# Shaping a nanobody against UPF0235 protein DMD54_11460

The nanobody covers a patch of the bacterial UPF0235 protein DMD54_11460 where a helix ends in a short glycine-isoleucine-proline loop. Exposed backbone and nonpolar surface lie there between a glutamine and an arginine.

Target sequence: MSHPLGPPHGPGGLTARLVLHVVPRAATTAVAGRHGDAIKIRIAAPPVDGAANDELVRFLAQRLGIPRSAIRITAGESARRKTVSIGGIATAAAIRLLEGV

Starting nanobody: QLQLQESGPGLVKPSETLSLTCTVSGGSIKGRFVYWGWIRQPPGKGLEWIGHIYYLGFADYNPSLENRVTISVDTSKNQFSLKLSSVTAADTAVYYCARYLFHYTDDDFTPTDYRGQGTLVTVSS

Predicted complex (target, then binder):
């Protein structure tokens, strides 16, 4: 029985910031290399921002093992280029897990 | 066969910091969807969740304790730890370390059968 009523805590207050390039209407959701300085992610959802954003957050939570409540799209909610904030882990660790396969 | 074992002082003075370590053997502390937690049971009372940590450093705490508690992980030693500051007699309890599974589809955590044997920590002058 977990009741996390306060904000997430991580080592030294770390927050990962990821710049992503999202490509909707894919057959499967997966990391697909880079698009410039952004990590390219194909999204198995229609090109409606709400659906694609929900699928992106689900994918990141699944891939990183971090609760969806710790994942926020902080810029580009209606754009293909998005900035995502993830509490409790370092940016380098998040990038390594997303790109390591 | 995964095993968890608590270690640390069994007696702590009031106002000091309670410090415990859990050593994980028979398996790696690194695991996607696996969290490592602390629970306690004061004499004659029910179990109370203290908090848990992911091997990458994401931690979450019982709101009633969050301003006094820190949980840390050391992946190189396959260990995680608990520090509870400013203790009083109310913190006397059997302390257990435990493994939790994280279910990303609904942000839920469920305890597993893997729990340490428990260690009594008494707060007393």
């Amino acid at each position: 029985m977990s009741h996390p009523l306060g904000p997430p805590h991580g080592p030294g207050g770390l927050t990962a910031r990821l710049v992503l390039h999202v490509v909707p209407r894919a057959a499967t959701t997966a990391v697909a290399g880079r698009h410039g300085d952004a990590i390219k992610i194909r999204i198995a959802a229609p090109p409606v921002d709400g659906a694609a954003n929900d699928e992106l957050v689900r994918f990141l939570a699944q891939r990183l093992g971090i609760p969806r409540s710790a994942i926020r799209i902080t810029a580009g909610e209606s754009a293909r280029r998005k900035t995502v904030s993830i509490g409790g882990i370092a940016t380098a660790a998040a990038i390594r897990l997303l790109e390591g396969v | 066969q995964l095993q968890l074992q608590e270690s640390g002082p069994g007696l702590v003075k009031p106002s000091e910091t309670l410090s415990l370590t859990c050593t994980v053997s028979g398996g790696s502390i690194k695991g996607r969807f696996v969290y490592w937690g602390w629970i306690r049971q004061p004499p004659g009372k029910g179990l109370e969740w203290i908090g848990h940590i992911y091997y990458l450093g994401f931690a979450d705490y019982n709101p009633s304790l969050e301003n006094r508690v820190t949980i840390s992980v050391d992946t190189s030693k396959n260990q995680f730890s608990l520090k509870l500051s400013s203790v009083t007699a109310a913190d006397t309890a059997v302390y257990y370390c435990a493994r939790y599974l994280f279910h990303y589809t609904d942000d839920d955590f469920t305890p597993t059968d893997y729990r340490g044997q428990g260690t009594l920590v008494t707060v007393s002058s």

All structures here are computed, and every binding outcome is a prediction drawn from them, not a measurement. Numbering is sequential along each chain, not by an antibody scheme, and all mutations are in the binder.

## 1. What comes of isoleucine in place of Arg32, threonine in place of Ala59 and glutamate in place of Asp60?

The variant is predicted to improve binding and becomes the incumbent, the design to beat. Ile32, like the arginine, only grazes target Gln62, Arg63 and Gly65, while Thr59 and Glu60 gain faint contacts. The pose shifts, and binder Tyr104 trades a backbone hydrogen bond to target Arg68 for a hydrogen bond to Gln62. These contacts do not clearly explain the gain.

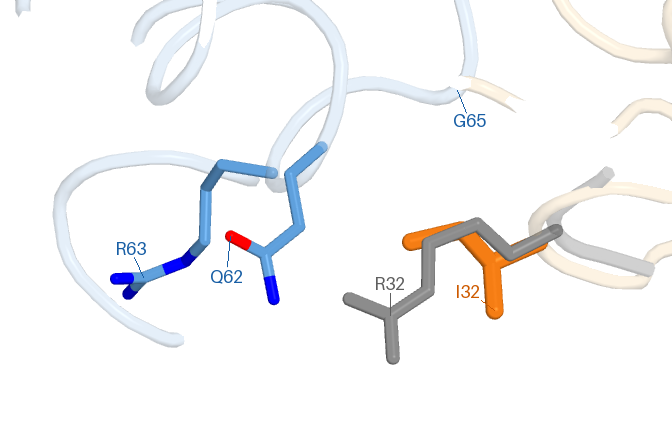
Isoleucine in place of Arg32 near target Gln62, Arg63 and Gly65, with the old side chain gray, the new orange and target residues blue. Here and below, any dashes link polar atoms that lie close in one sampled model; some don't hold up in repeat predictions, and the text doesn't count them.

## 2. What about tyrosine in place of Phe58, leucine in place of Phe102 and glycine in place of Thr105?

This comes out far behind in the prediction. Phe58 and Phe102 both lay against target Ile66 and Pro67, and Thr105's backbone bonded to target Arg68. No reliable pose emerges, so blaming a lost ring or a floppier CDR3 is conjecture.

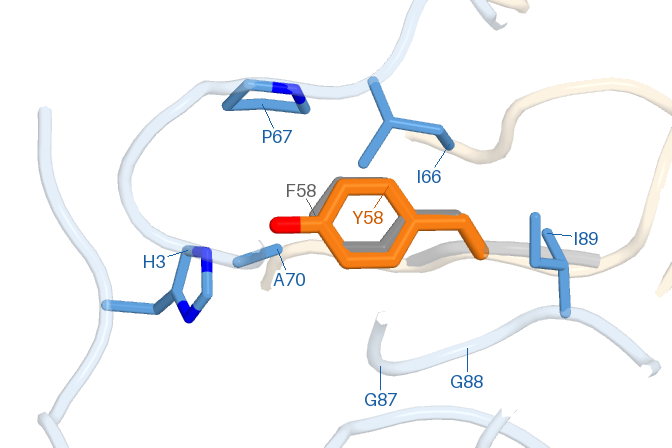
Tyrosine in place of Phe58, laid onto the incumbent's pose near target Ile66, Pro67 and Gly88.

## 3. How do phenylalanine in place of Tyr100, leucine in place of Phe102 and phenylalanine in place of Tyr104 fare?

They bring a large predicted loss, and the variant cannot be placed with confidence. Tyr100 had no steady contact, while Tyr104 hydrogen-bonded to target Gln62. Leu102 recurs from variant 2, suggesting that a flat ring better covers the target's loop.

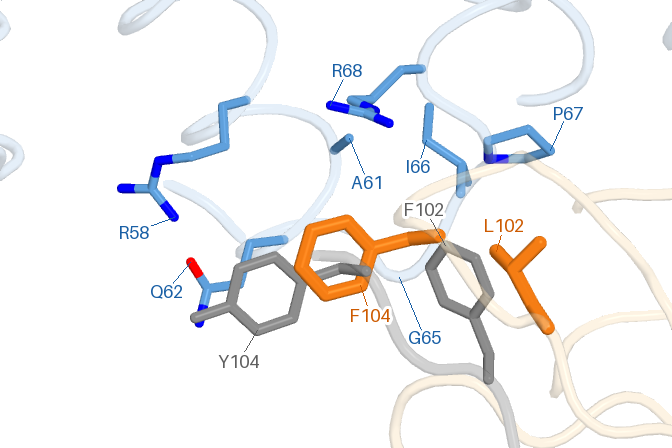
Phenylalanine in place of Tyr104 and leucine in place of Phe102, near target Gln62, Gly65 and Pro67.

## 4. What happens with tyrosine in place of Phe58, phenylalanine in place of Tyr104 and glutamate in place of Thr105?

The variant is far superior by the score, and all three mutations pass into the new incumbent. Tyr58 keeps the old contacts with target Ile66, Pro67, Ala70 and Gly88, including a backbone-to-backbone hydrogen bond with Gly88. Phe104 gives up the hydrogen bond to target Gln62, but rests against Arg58, Ala61, Gln62 and Arg68 and bonds to Arg68 through its backbone. Without a hydroxyl, the ring may fit better among the hydrocarbon parts of those side chains.

Glu105 loses threonine's backbone bond, and binder Asp107 loses contacts with target Pro67 and Arg68. Binder Leu56 and Thr59 settle against target Leu97 and Pro11, respectively. No mutation can take sole credit.

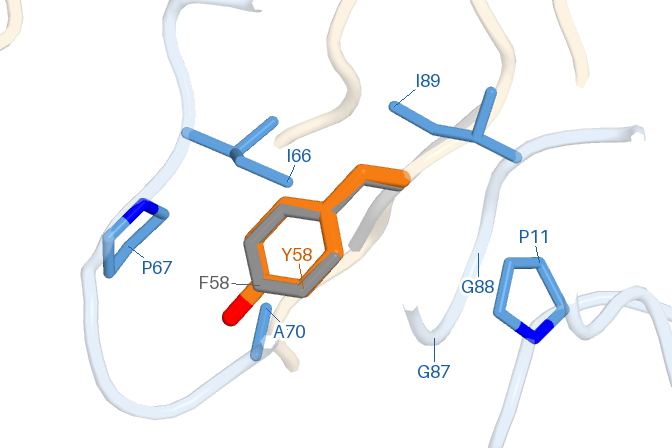
Tyrosine in place of Phe58, beside target Ile66, Pro67, Ala70 and Gly88.

## 5. What follows from glycine in place of Glu105, isoleucine in place of Phe109 and serine in place of Thr112?

A large predicted loss follows, with no dependable pose. Only Phe109 had a firm contact, with target Pro67. Isoleucine may cover proline less well than an aromatic ring, or glycine may loosen CDR3.

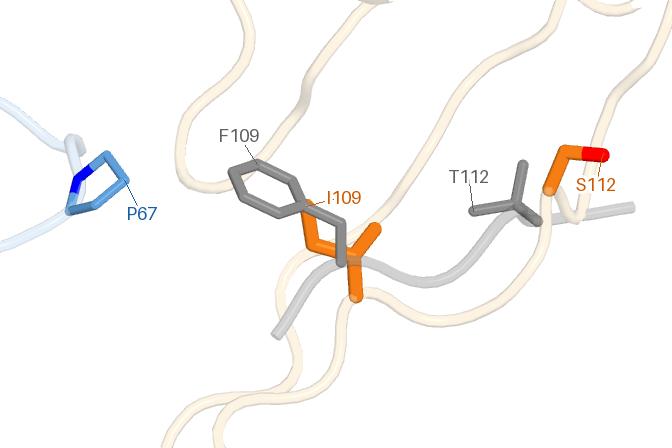
Isoleucine in place of Phe109 and serine in place of Thr112, overlaid on the incumbent's pose with target Pro67.

## 6. What about threonine in place of Tyr35, phenylalanine in place of Tyr55 and tyrosine in place of Phe109?

The variant is far inferior by the score, and its placement is uncertain. Tyr35 hydrogen-bonded to the backbone of target Gly65, which threonine is probably too short to reach. The changes beside target Leu97 and Pro67 may also contribute.

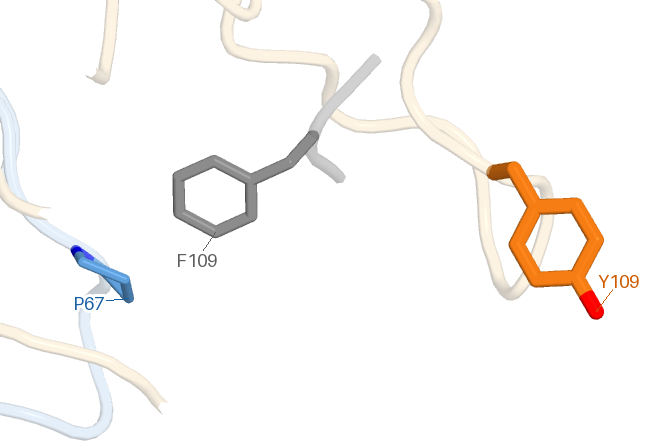
Tyrosine in place of Phe109, laid onto the incumbent's pose beside target Pro67.

## 7. How do leucine in place of Phe33, phenylalanine in place of Tyr54 and methionine in place of Gly57 perform?

They are predicted to impair binding severely, and no trustworthy pose results. Phenylalanine lacks the hydroxyl that presumably bonded Tyr54 to the backbone of target Leu64. Leucine removes a ring from target Gln62 and Gly65, and methionine may crowd target Pro11 and Gly88.

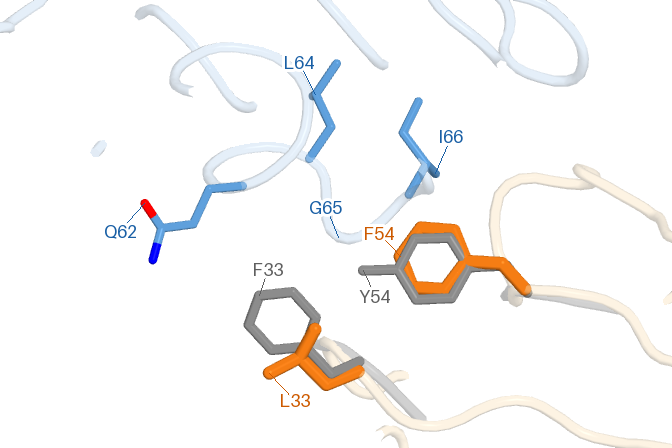
Leucine in place of Phe33 and phenylalanine in place of Tyr54, overlaid on the incumbent's pose near target Gln62, Leu64 and Gly65.

## 8. What comes of leucine in place of Phe33, threonine in place of Phe102 and serine in place of Phe104?

The prediction puts this far behind, with its pose unresolved. Three rings that covered the target's helix end and loop disappear together, and the smaller replacements probably cannot fill that space.

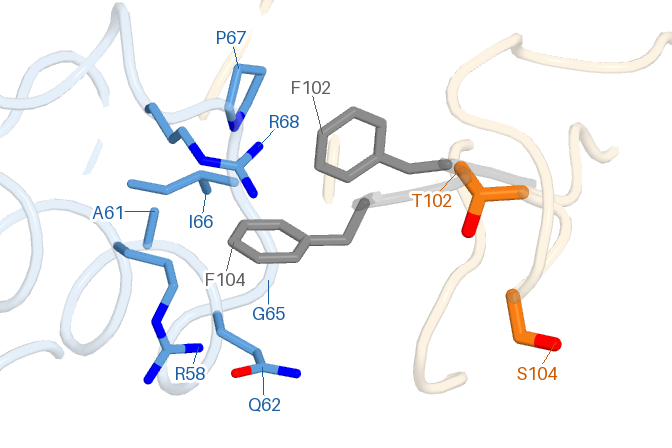
Serine in place of Phe104 and threonine in place of Phe102, laid onto the incumbent's pose near target Gln62, Pro67 and Arg68.

## 9. What happens with glycine in place of Phe33, phenylalanine in place of Tyr58 and leucine in place of Phe102?

The result is inferior by the score. Gly33 loses target Gln62 and only brushes Gly65, while Leu102 holds target Ile66 and Pro67 but loses Gly65. Phe58 keeps tyrosine's contacts, so thinner packing around target Gly65 is the likelier cause.

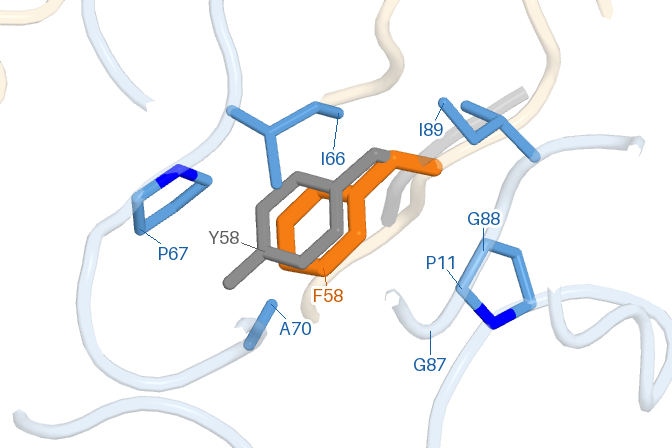
Phenylalanine in place of Tyr58, beside target Ile66, Pro67, Ala70 and Gly88.

## 10. What about isoleucine in place of Thr59, proline in place of Glu60 and threonine in place of Phe104?

The predicted loss is large. Thr104 hydrogen-bonds to target Gln62 but lacks the ring's packing against Arg58, Ala61 and Arg68. In a shifted pose, Ile59 leaves target Pro11, Pro60 meets target Pro4, and binder Phe109 leaves target Pro67. New hydrogen bonds apparently do not repay the lost packing.

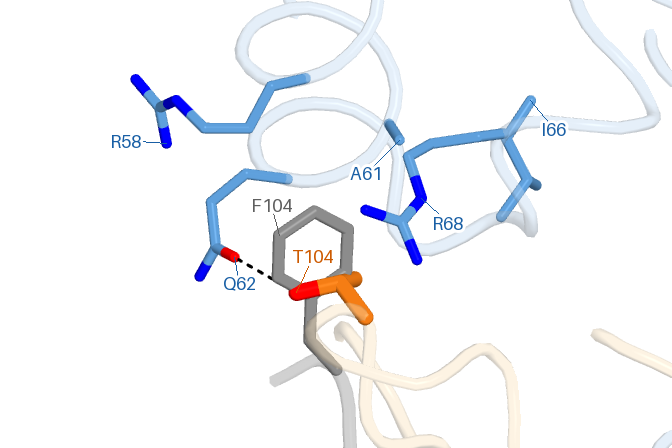
Threonine in place of Phe104, near target Arg58, Ala61, Gln62 and Arg68.

## 11. How do glycine in place of Phe33, aspartate in place of His103 and aspartate in place of Glu105 fare?

They come out far behind in the prediction. Neither aspartate finds a steady partner, and Gly33 merely skims target Gly65. The pose moves, and binder Phe102 loses target Gly65 and Ile66, plausibly weakening the hold on the loop.

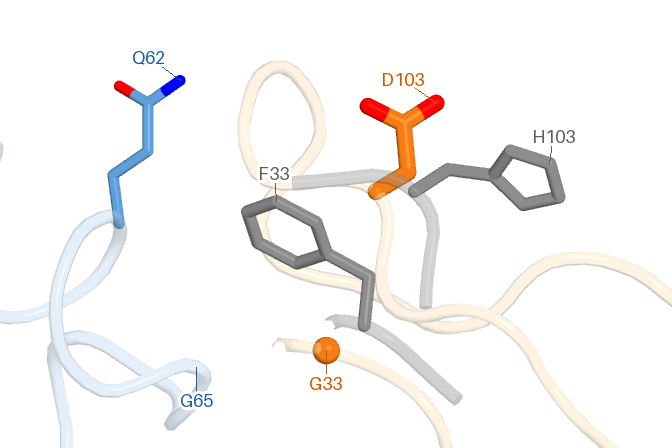
Glycine in place of Phe33 and aspartate in place of His103, with target Gln62 and Gly65.

## 12. What follows from histidine in place of Phe33, histidine in place of Tyr35 and tryptophan in place of Tyr58?

Binding is predicted to be greatly impaired, and the modeled pose is unreliable. The smaller, polar histidines may not reproduce the packing and hydrogen bond at target Gly65. Tryptophan may be too bulky for tyrosine's spot by target Pro67 and Gly88.

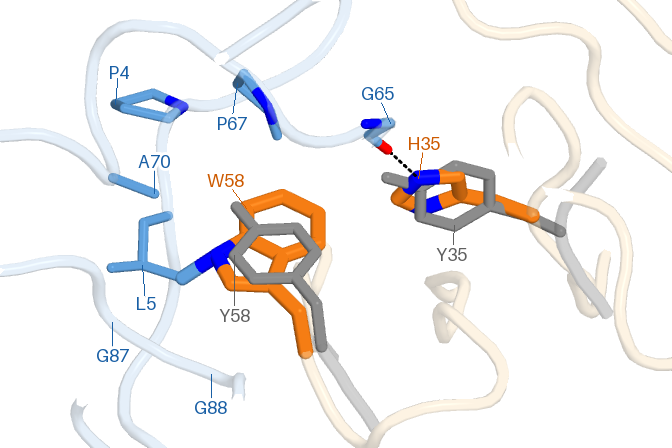
Tryptophan in place of Tyr58 and histidine in place of Tyr35, near target Gly65, Pro67 and Gly88.

## 13. What comes of phenylalanine in place of Tyr55, arginine in place of Tyr58 and serine in place of Thr59?

By the score this is far inferior, and no convincing pose appears. Charged, flexible arginine probably suits the nonpolar patch at target Ile66, Pro67 and Ala70 poorly. Serine also lacks the methyl group that may help Thr59 meet target Pro11.

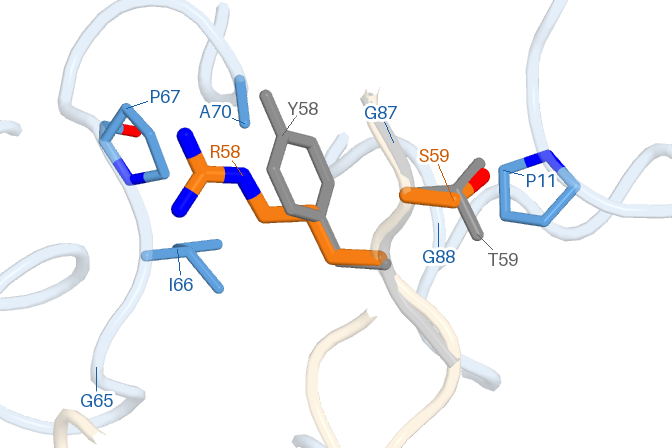
Arginine in place of Tyr58 and serine in place of Thr59, overlaid on the incumbent's pose near target Pro11, Pro67 and Gly88.

## 14. How do glycine in place of Phe33, lysine in place of Glu60 and leucine in place of Phe102 perform?

They give a predicted loss. Lys60 makes no lasting contact, and packing on target Gly65 thins as in variant 9, which shares Gly33 and Leu102. The shifted pose adds a salt bridge between binder Glu105 and target Arg68, apparently too little to compensate.

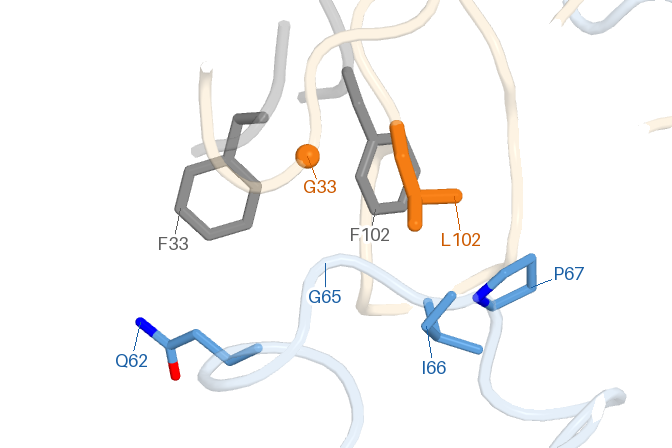
Leucine in place of Phe102 and glycine in place of Phe33, near target Gln62, Gly65, Ile66 and Pro67.

## 15. What happens with isoleucine in place of Tyr35, arginine in place of Glu60 and glycine in place of Phe104?

The variant falls far behind in the prediction and has no settled pose. Isoleucine cannot supply tyrosine's hydrogen bond to target Gly65, and glycine leaves no side chain against target Ala61 and Gln62. Either could account for the loss.

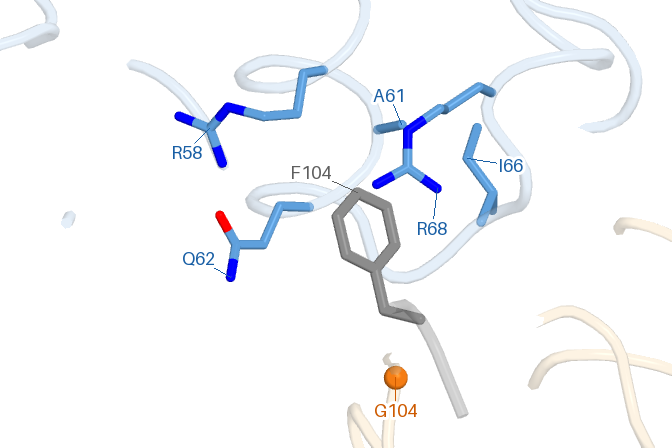
Glycine in place of Phe104, laid onto the incumbent's pose near target Arg58, Ala61, Gln62 and Arg68.

## 16. What about proline in place of Phe33, aspartate in place of Glu60 and arginine in place of Glu105?

These are predicted to impair binding sharply, leaving the pose in doubt. Proline removes the ring from target Gln62 and Gly65 and may distort CDR1. Both glutamates touched the target only lightly, though the new arginine could be repelled by target Arg68.

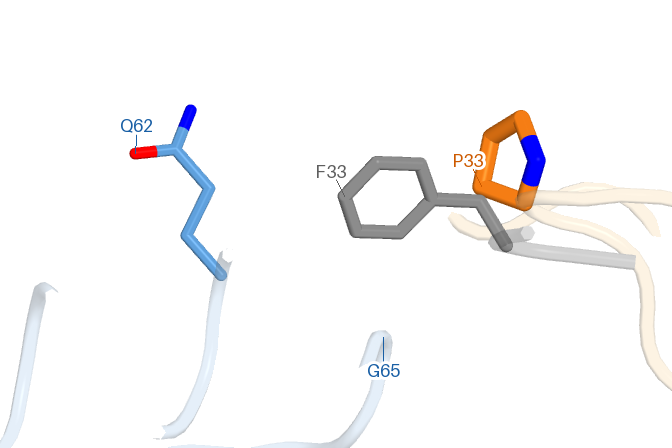
Proline in place of Phe33, overlaid on the incumbent's pose beside target Gln62 and Gly65.

## Which design is best overall?

Variant 4 is best, far ahead of the start in the prediction, with an interface modeled at moderate confidence. It carries Ile32, Thr59 and Glu60 from variant 1, plus Tyr58, Phe104 and Glu105.

Final sequence: QLQLQESGPGLVKPSETLSLTCTVSGGSIKGIFVYWGWIRQPPGKGLEWIGHIYYLGYTEYNPSLENRVTISVDTSKNQFSLKLSSVTAADTAVYYCARYLFHFEDDDFTPTDYRGQGTLVTVSS

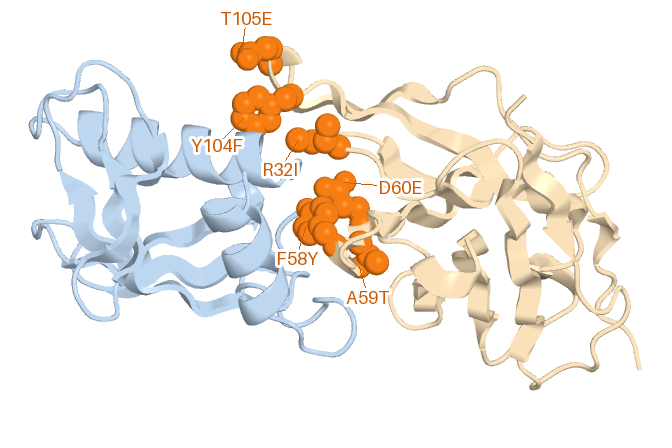
The final complex, with the target pale blue, the binder pale orange and side chains that differ from the start as orange spheres.

## What does this target want from a binder?

The predictions favor aromatic rings around the target's Gly65-Ile66-Pro67 loop: binder Phe33, Phe102, Phe109, and tyrosine or phenylalanine at 58. They favor binder Tyr35 and Tyr54 for hydrogen bonds to exposed target backbone, and Phe104 against the adjoining helix. Binder Leu56 and Thr59 add packing at the edge.

They disfavor exchanging those rings for small, aliphatic or charged side chains, removing the bonding hydroxyls, and trading packing for extra polar contacts. Because the mutations always come in groups, each single-position preference remains an inference.